Biochemist: The target is a DUF1540 domain-containing protein from Enterococcus, possibly just one domain of it, and the binder is a nanobody.

Target sequence: MAIYYFNKKTDARGNHEVHVISCTHCPEDALFIGVFSTCEEALHKASTTHTSKSFDGCRYCCKDCHNG

Starting nanobody: QVQLVESGGGLVQAGGSLRLSCAASGRTSSISVIGWFRQAPGKEREIVGAISWSRGLTYYADSVRGRVTISRDYAQNTVYLQMNSLKPEDTAVYYCAAGDEKDYAGVMSPNDYSYWGQGTQVTVSS

Predicted structure:
């Protein structure tokens, strides 16, 4: 189980990047998503909670969910 | 190598407050996360909360949410656990633990942490 956050700012493609709390690339300006076993669960929760936002996994700590 | 030392434990009346400290030394630049854990008599060690070392993002377990605050003094390499509205069920040995910067697996289990303090006893009387 890991603790997930998303960057309040978007990347160049318009996506909010999702990180675990221990990720050195996680920004201070981040919002809590929840506690999950996989980044797929975290992305799903973030997307259903924030229907107007797009999300992508961090290439380092959420590499299985990174597309962009 | 990272060394962690807890302090600030003691006896307190129900409804009272305590601040625990976790002083880190050694290769503190390798720390990614500090977790606070507690172990009550006859129970498993459980997470109380966590803080990202460099970013200050926090997490609190449901059992303590709203009653505890984790903060850091990065210049002093120290993390604090402020506990308010203490209850007899908060009686436990409290531990701080440090996770390595290369470990993205998880932060909820004691097994996710590489370095541990000796613990400090908190006793809440009714």
């Amino acid at each position: 189980m890991a603790i997930y956050y998303f960057n309040k700012k978007t990347d160049a493609r318009g996506n909010h990047e999702v990180h675990v709390i221990s990720c050195t690339h996680c920004p201070e300006d981040a919002l809590f998503i929840g506690v999950f076993s996989t980044c797929e669960e975290a992305l799903h929760k973030a997307s259903t909670t924030h229907t107007s936002k797009s999300f992508d996994g961090c290439r380092y700590c959420c590499k299985d969910c990174h597309n962009g | 190598q990272v060394q962690l030392v807890e302090s600030g434990g003691g006896l307190v009346q129900a409804g009272g407050s305590l601040r625990l400290s976790c002083a880190a030394s050694g290769r503190t630049s390798s720390i990614s996360v500090i977790g606070w854990f507690r172990q009550a008599p006859g129970k498993e060690r459980e997470i109380v909360g966590a803080i990202s070392w460099s970013r200050g993002l926090t997490y609190y377990a449901d059992s303590v949410r709203g009653r505890v605050t984790i903060s850091r003094d990065y210049a002093q390499n120290t993390v604090y656990l402020q506990m308010n509205s203490l209850k007899p069920e908060d009686t436990a040995v409290y531990y701080c633990a440090a996770g390595d910067e290369k470990d993205y697996a998880g932060v909820m289990s004691p097994n996710d942490y590489s370095y541990w303090g000796q613990g400090t006893q908190v006793t809440v009387s009714s």

Where is the site?

Structural biologist: It spans the target's N-terminus, the stretch from V20 to V35, and Y60, mixing strands and loops. Numbering is sequential along each chain, not an antibody scheme. Every structure and binding effect here is computed rather than measured.

Biochemist: Would ordering Y to A at position 59 give me a better binder?

Structural biologist: No, a worse one is predicted. In CDR2, Y59 rests against target I3, F32 and V35. Alanine probably cannot cover that hydrophobic patch, and the mutant has no reliable pose.

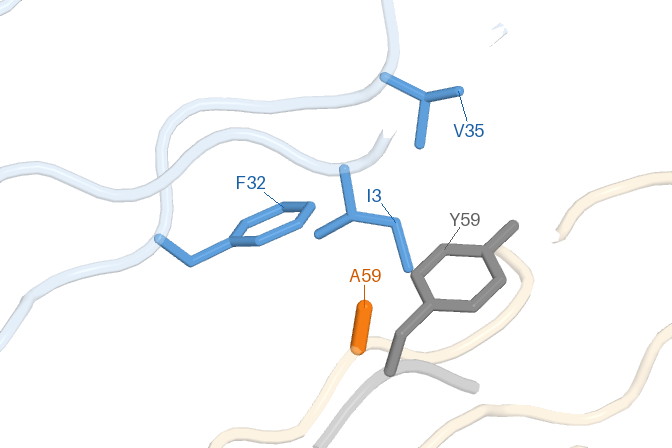
Y to A at position 59 near target I3, F32 and V35, with the old side chain gray, the new orange and the target blue. Dashes in these pictures mark polar contacts in a single prediction; only those that persist from model to model count as bonds in the text.

Biochemist: How does Y to K at position 59 change binding?

Structural biologist: It sharply erodes predicted binding, again leaving the pose uncertain. Lysine has length, but presumably its charge and flexibility replace a flat ring poorly.

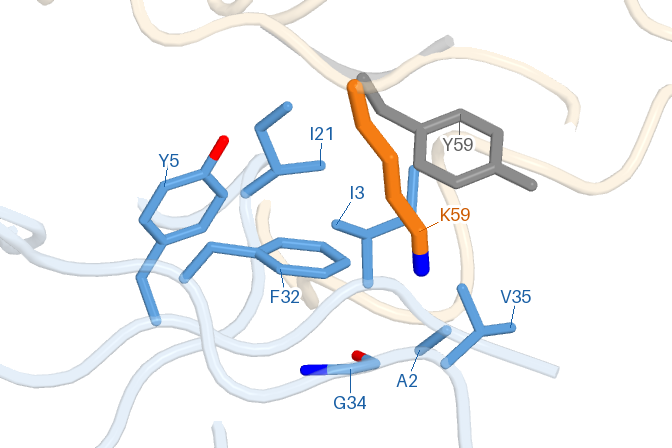
Y to K at position 59, laid onto the earlier pose, near target I3, F32 and V35.

Biochemist: Is A to S at position 50 beneficial?

Structural biologist: No, it is predicted to be inconsequential. This CDR2 alanine grazes target I21, and serine grazes I3 and I21. The hydroxyl finds no partner on the target, so we keep alanine.

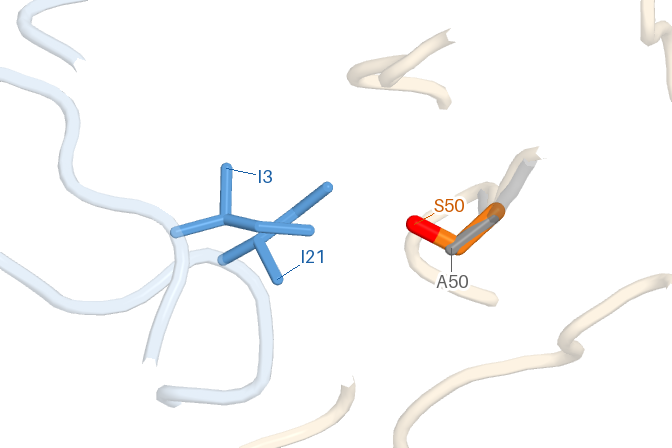
A to S at position 50 near target I3 and I21.

Biochemist: What happens with R to V at position 55?

Structural biologist: Modelled binding improves. The CDR2 arginine hydrogen-bonds to the target backbone at T24 and C26 and lies against C26, P27 and E28. Valine retains P27 and E28, while binder L57 loses target I21. Perhaps a compact side chain costs less to immobilize against this loop. This becomes the working design.

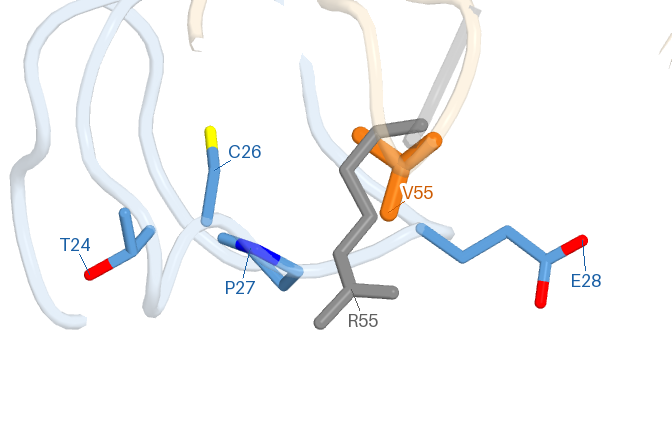
R to V at position 55 near target T24, C26, P27 and E28.

Biochemist: Would Y to H at position 104 give me a better binder than I have now?

Structural biologist: Yes, by prediction, and we carry it forward. The CDR3 tyrosine touches target V20, C23, Y60 and C61. Histidine instead hydrogen-bonds through its backbone to target S22, and binder D103 gains a bond to target T24. The smaller ring may let the loop settle differently.

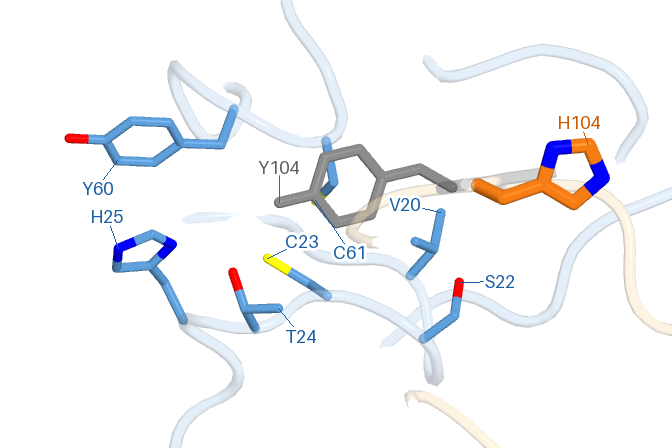
Y to H at position 104 near target V20, S22, C23, Y60 and C61.

Biochemist: What does K to N at position 102 do?

Structural biologist: It leaves predicted binding as is. In CDR3, lysine leans on target T24, whereas asparagine has no lasting contact. Binder D103 loses target T24 and C61, while binder A105 gains target V20. Those lost contacts seem dispensable or compensated. Lysine stays.

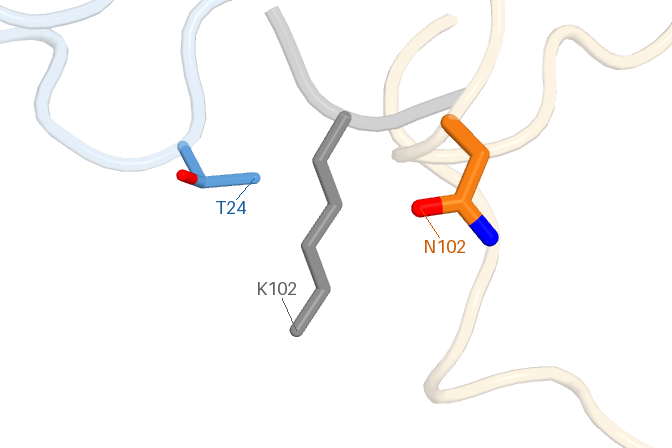
K to N at position 102 near target T24.

Biochemist: Are D to G at position 100 and V to G at position 107 beneficial together?

Structural biologist: Yes, the pair is predicted to help and joins the working design. Both sit in CDR3. Position 100 has no consistent target contact either way. V107 shares a backbone hydrogen bond with target M1 and packs against I3 and I21, which glycine only brushes.

Elsewhere, binder S32 and A105 gain hydrogen bonds to target S22, and binder V33 reaches target I21, though binder S52, V55 and K102 each lose a contact. Added flexibility may reseat the loops, but neither swap can take the credit alone.

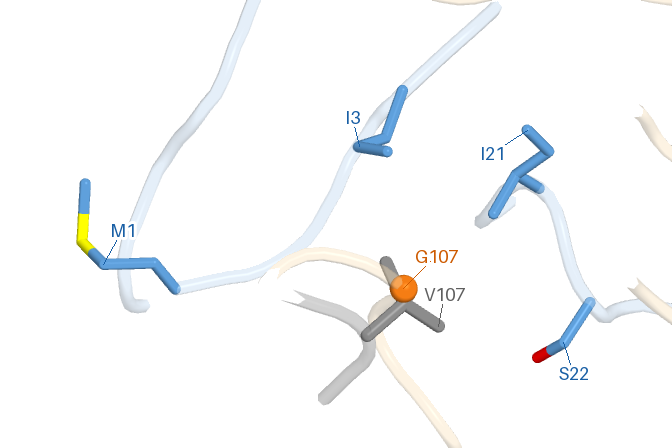
V to G at position 107 near target M1, I3, I21 and S22.

Biochemist: What happens with G to Y at position 107?

Structural biologist: Modelled binding deteriorates. Tyrosine presses against target I21 and S22, and binder S52 and L57 gain contacts. But binder S32 loses target S22, and binder V55 loses target P27. The ring seems to crowd out useful interactions.

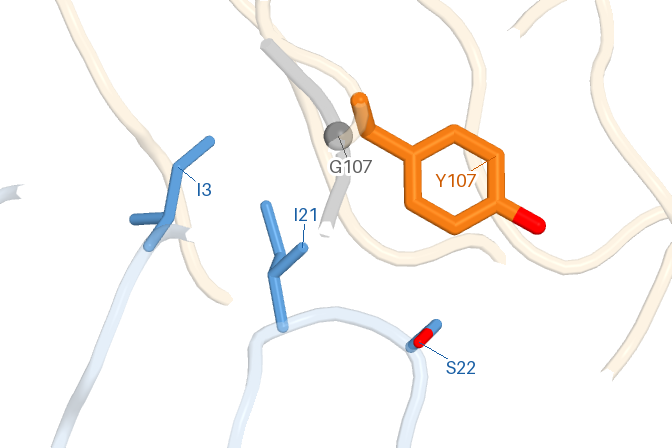
G to Y at position 107 near target I3, I21 and S22.

Biochemist: Would S to T at position 32 give me a better binder?

Structural biologist: No, an equivalent one is expected. In CDR1, either residue touches target S22 and hydrogen-bonds to its backbone. The extra methyl apparently adds nothing, so serine remains.

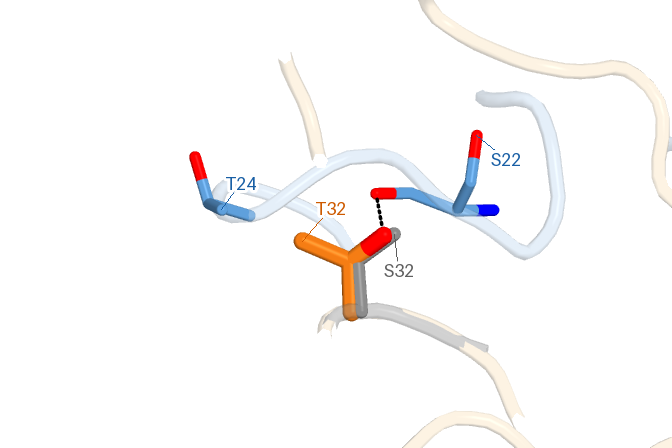
S to T at position 32 near target S22 and T24.

Biochemist: How does G to P at position 106 change binding?

Structural biologist: It badly erodes predicted binding. This CDR3 glycine makes a backbone-to-backbone hydrogen bond with target I3. Proline loses it and only skims target I21 and S22, while the bonds from binder S32 and A105 to S22 also vanish. Being rigid and lacking an amide hydrogen, proline probably distorts the loop.

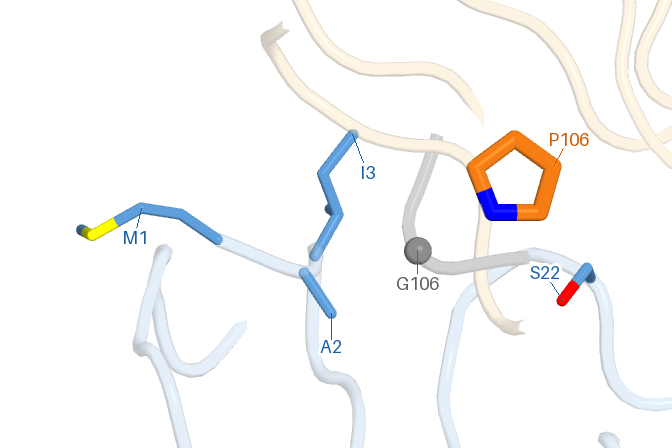
G to P at position 106 near target M1, A2, I3 and S22.

Biochemist: Is M to D at position 108 beneficial?

Structural biologist: No, it makes little predicted difference. The CDR3 methionine covers target M1, A2, I3 and V35. Aspartate keeps V35 and hydrogen-bonds to the M1 backbone, while binder G106 loses its bond to target I3. Gains and losses may cancel. We keep methionine.

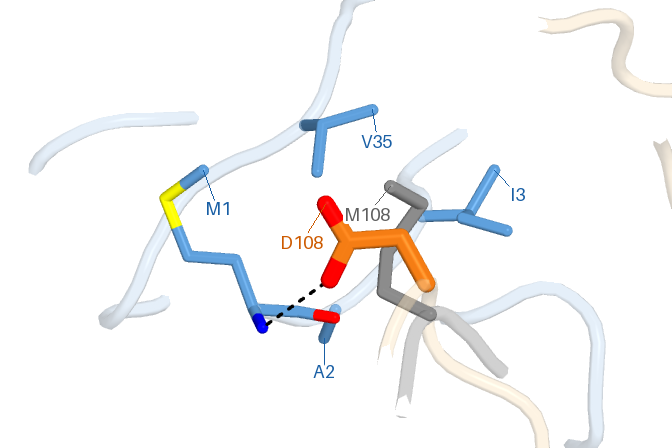
M to D at position 108 near target M1, A2, I3 and V35.

Biochemist: What happens with H to F at position 104 plus G to M at position 106?

Structural biologist: Predicted binding declines. Histidine by now only brushes target S22 and Y60, and phenylalanine meets C61. Methionine forfeits glycine's bond to target I3 for glancing contacts, and binder M108 loses target A2. Bulk at 106 is a plausible cause, but the swaps aren't separated.

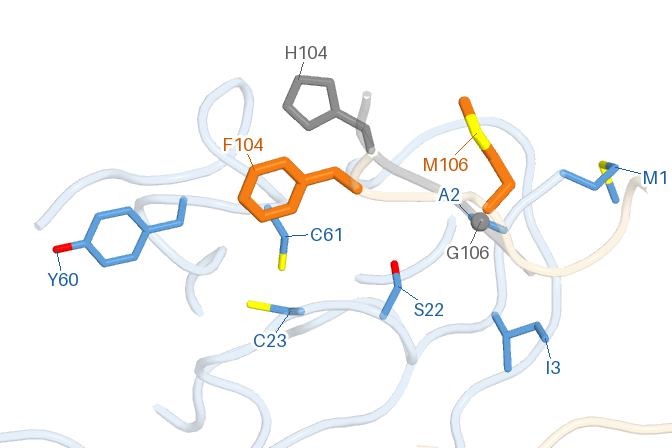
H to F at position 104 and G to M at position 106 near target I3, S22, Y60 and C61.

Biochemist: Would combining A to S at position 50 with G to Y at position 107 give me a better binder?

Structural biologist: No, a far worse one is predicted, with no trustworthy pose. Both original residues lightly touch target I3 and I21. Serine alone is neutral and tyrosine alone unfavorable, so together they may overcrowd that spot.

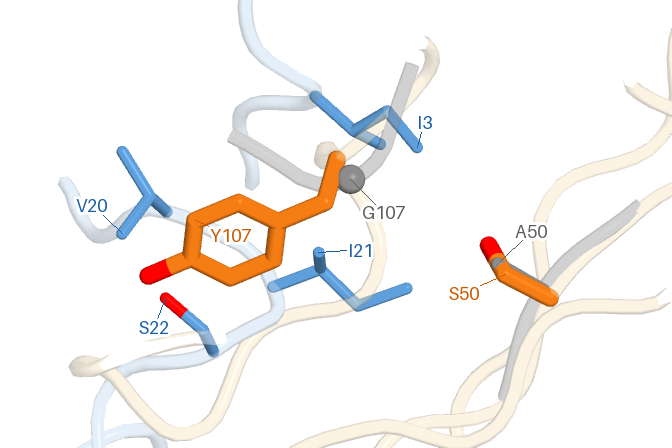
A to S at position 50 and G to Y at position 107, laid onto the earlier pose, near target I3 and I21.

Biochemist: How do V to R at position 55 and G to V at position 107 together change binding?

Structural biologist: They greatly weaken predicted binding. Arginine regains its bonds to target T24 and C26, and valine its contacts with target M1, I3 and I21. However, binder S32 and A105 lose interactions with target S22, and binder V33 loses I21. Those may matter more, though the blame can't be divided between the swaps.

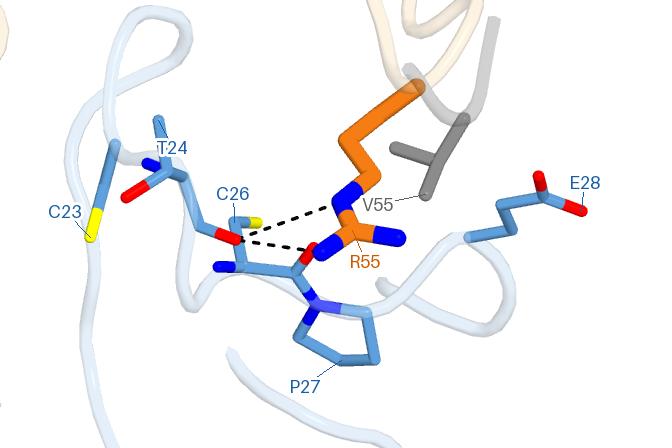
V to R at position 55 near target T24, C26, P27 and E28.

Biochemist: Are S to D at position 52 and Y to L at position 59 beneficial together?

Structural biologist: No, they are predicted to be highly detrimental, and the pose changes. CDR2 position 52 moves from grazing target I21 to touching V35, while leucine meets I21 instead of tyrosine's patch. Losing the ring fits the other results at 59, but the new charge could contribute.

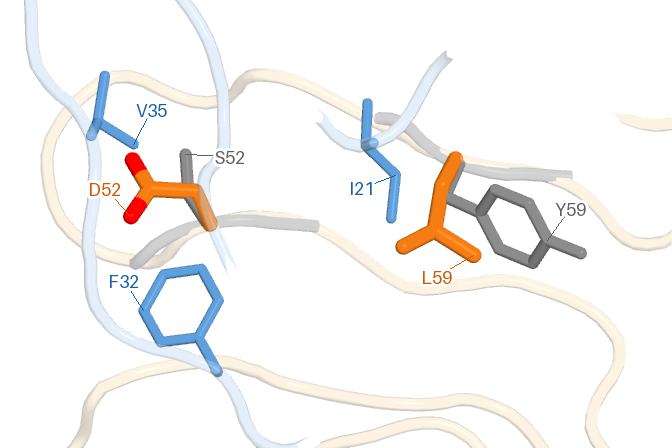
S to D at position 52 and Y to L at position 59, with the old binder laid onto the new pose, near target I21, F32 and V35.

Biochemist: What happens with G to S at position 106?

Structural biologist: Modelled binding worsens. Serine keeps the bond to target I3, adds one to the M1 backbone and touches A2, so the contacts don't explain it. Perhaps the loop needs a backbone shape that glycine adopts most easily.

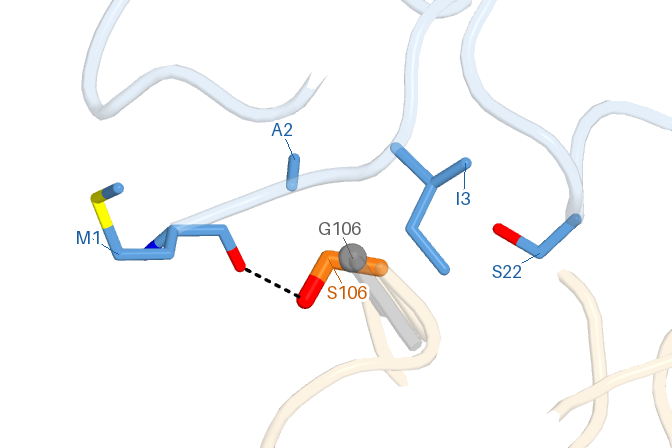
G to S at position 106 near target M1, A2, I3 and S22.

Biochemist: Which design comes out best overall?

Structural biologist: The one with R to V at position 55, D to G at position 100, Y to H at position 104 and V to G at position 107. It is predicted to bind far better than the start, with moderate confidence in its interface.

Final nanobody: QVQLVESGGGLVQAGGSLRLSCAASGRTSSISVIGWFRQAPGKEREIVGAISWSVGLTYYADSVRGRVTISRDYAQNTVYLQMNSLKPEDTAVYYCAAGGEKDHAGGMSPNDYSYWGQGTQVTVSS

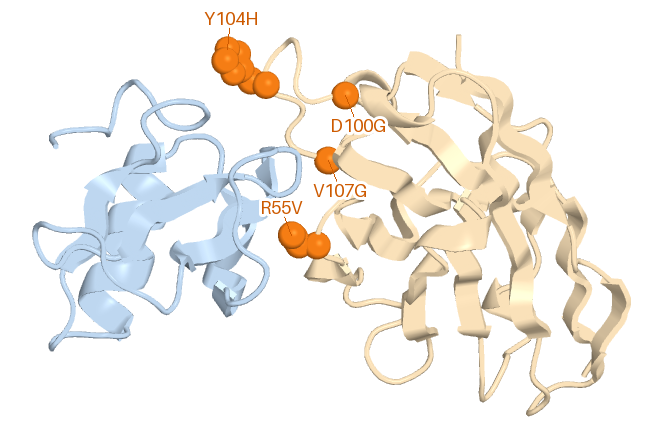
The final complex, target pale blue and binder pale orange, with side chains that differ from the start as orange spheres.

Biochemist: So what does this target want from a binder?

Structural biologist: The predictions favor tyrosine at binder position 59 over target I3, F32 and V35, supported by binder L57 and T58 at target Y5. They favor compact valine at 55 against target P27 and E28. Target I21 and S22 are held by a small hydroxyl residue at 32, valine at 33 and the backbone of binder A105.

In CDR3, they prefer histidine to tyrosine at 104, glycine at 106 beside target I3, and glycine at 107, introduced alongside glycine at 100. Position 108 accepts methionine or aspartate. They disfavor removing the ring at 59, adding bulk at 107, or replacing glycine at 106, especially with proline, even when a swap offers extra contacts.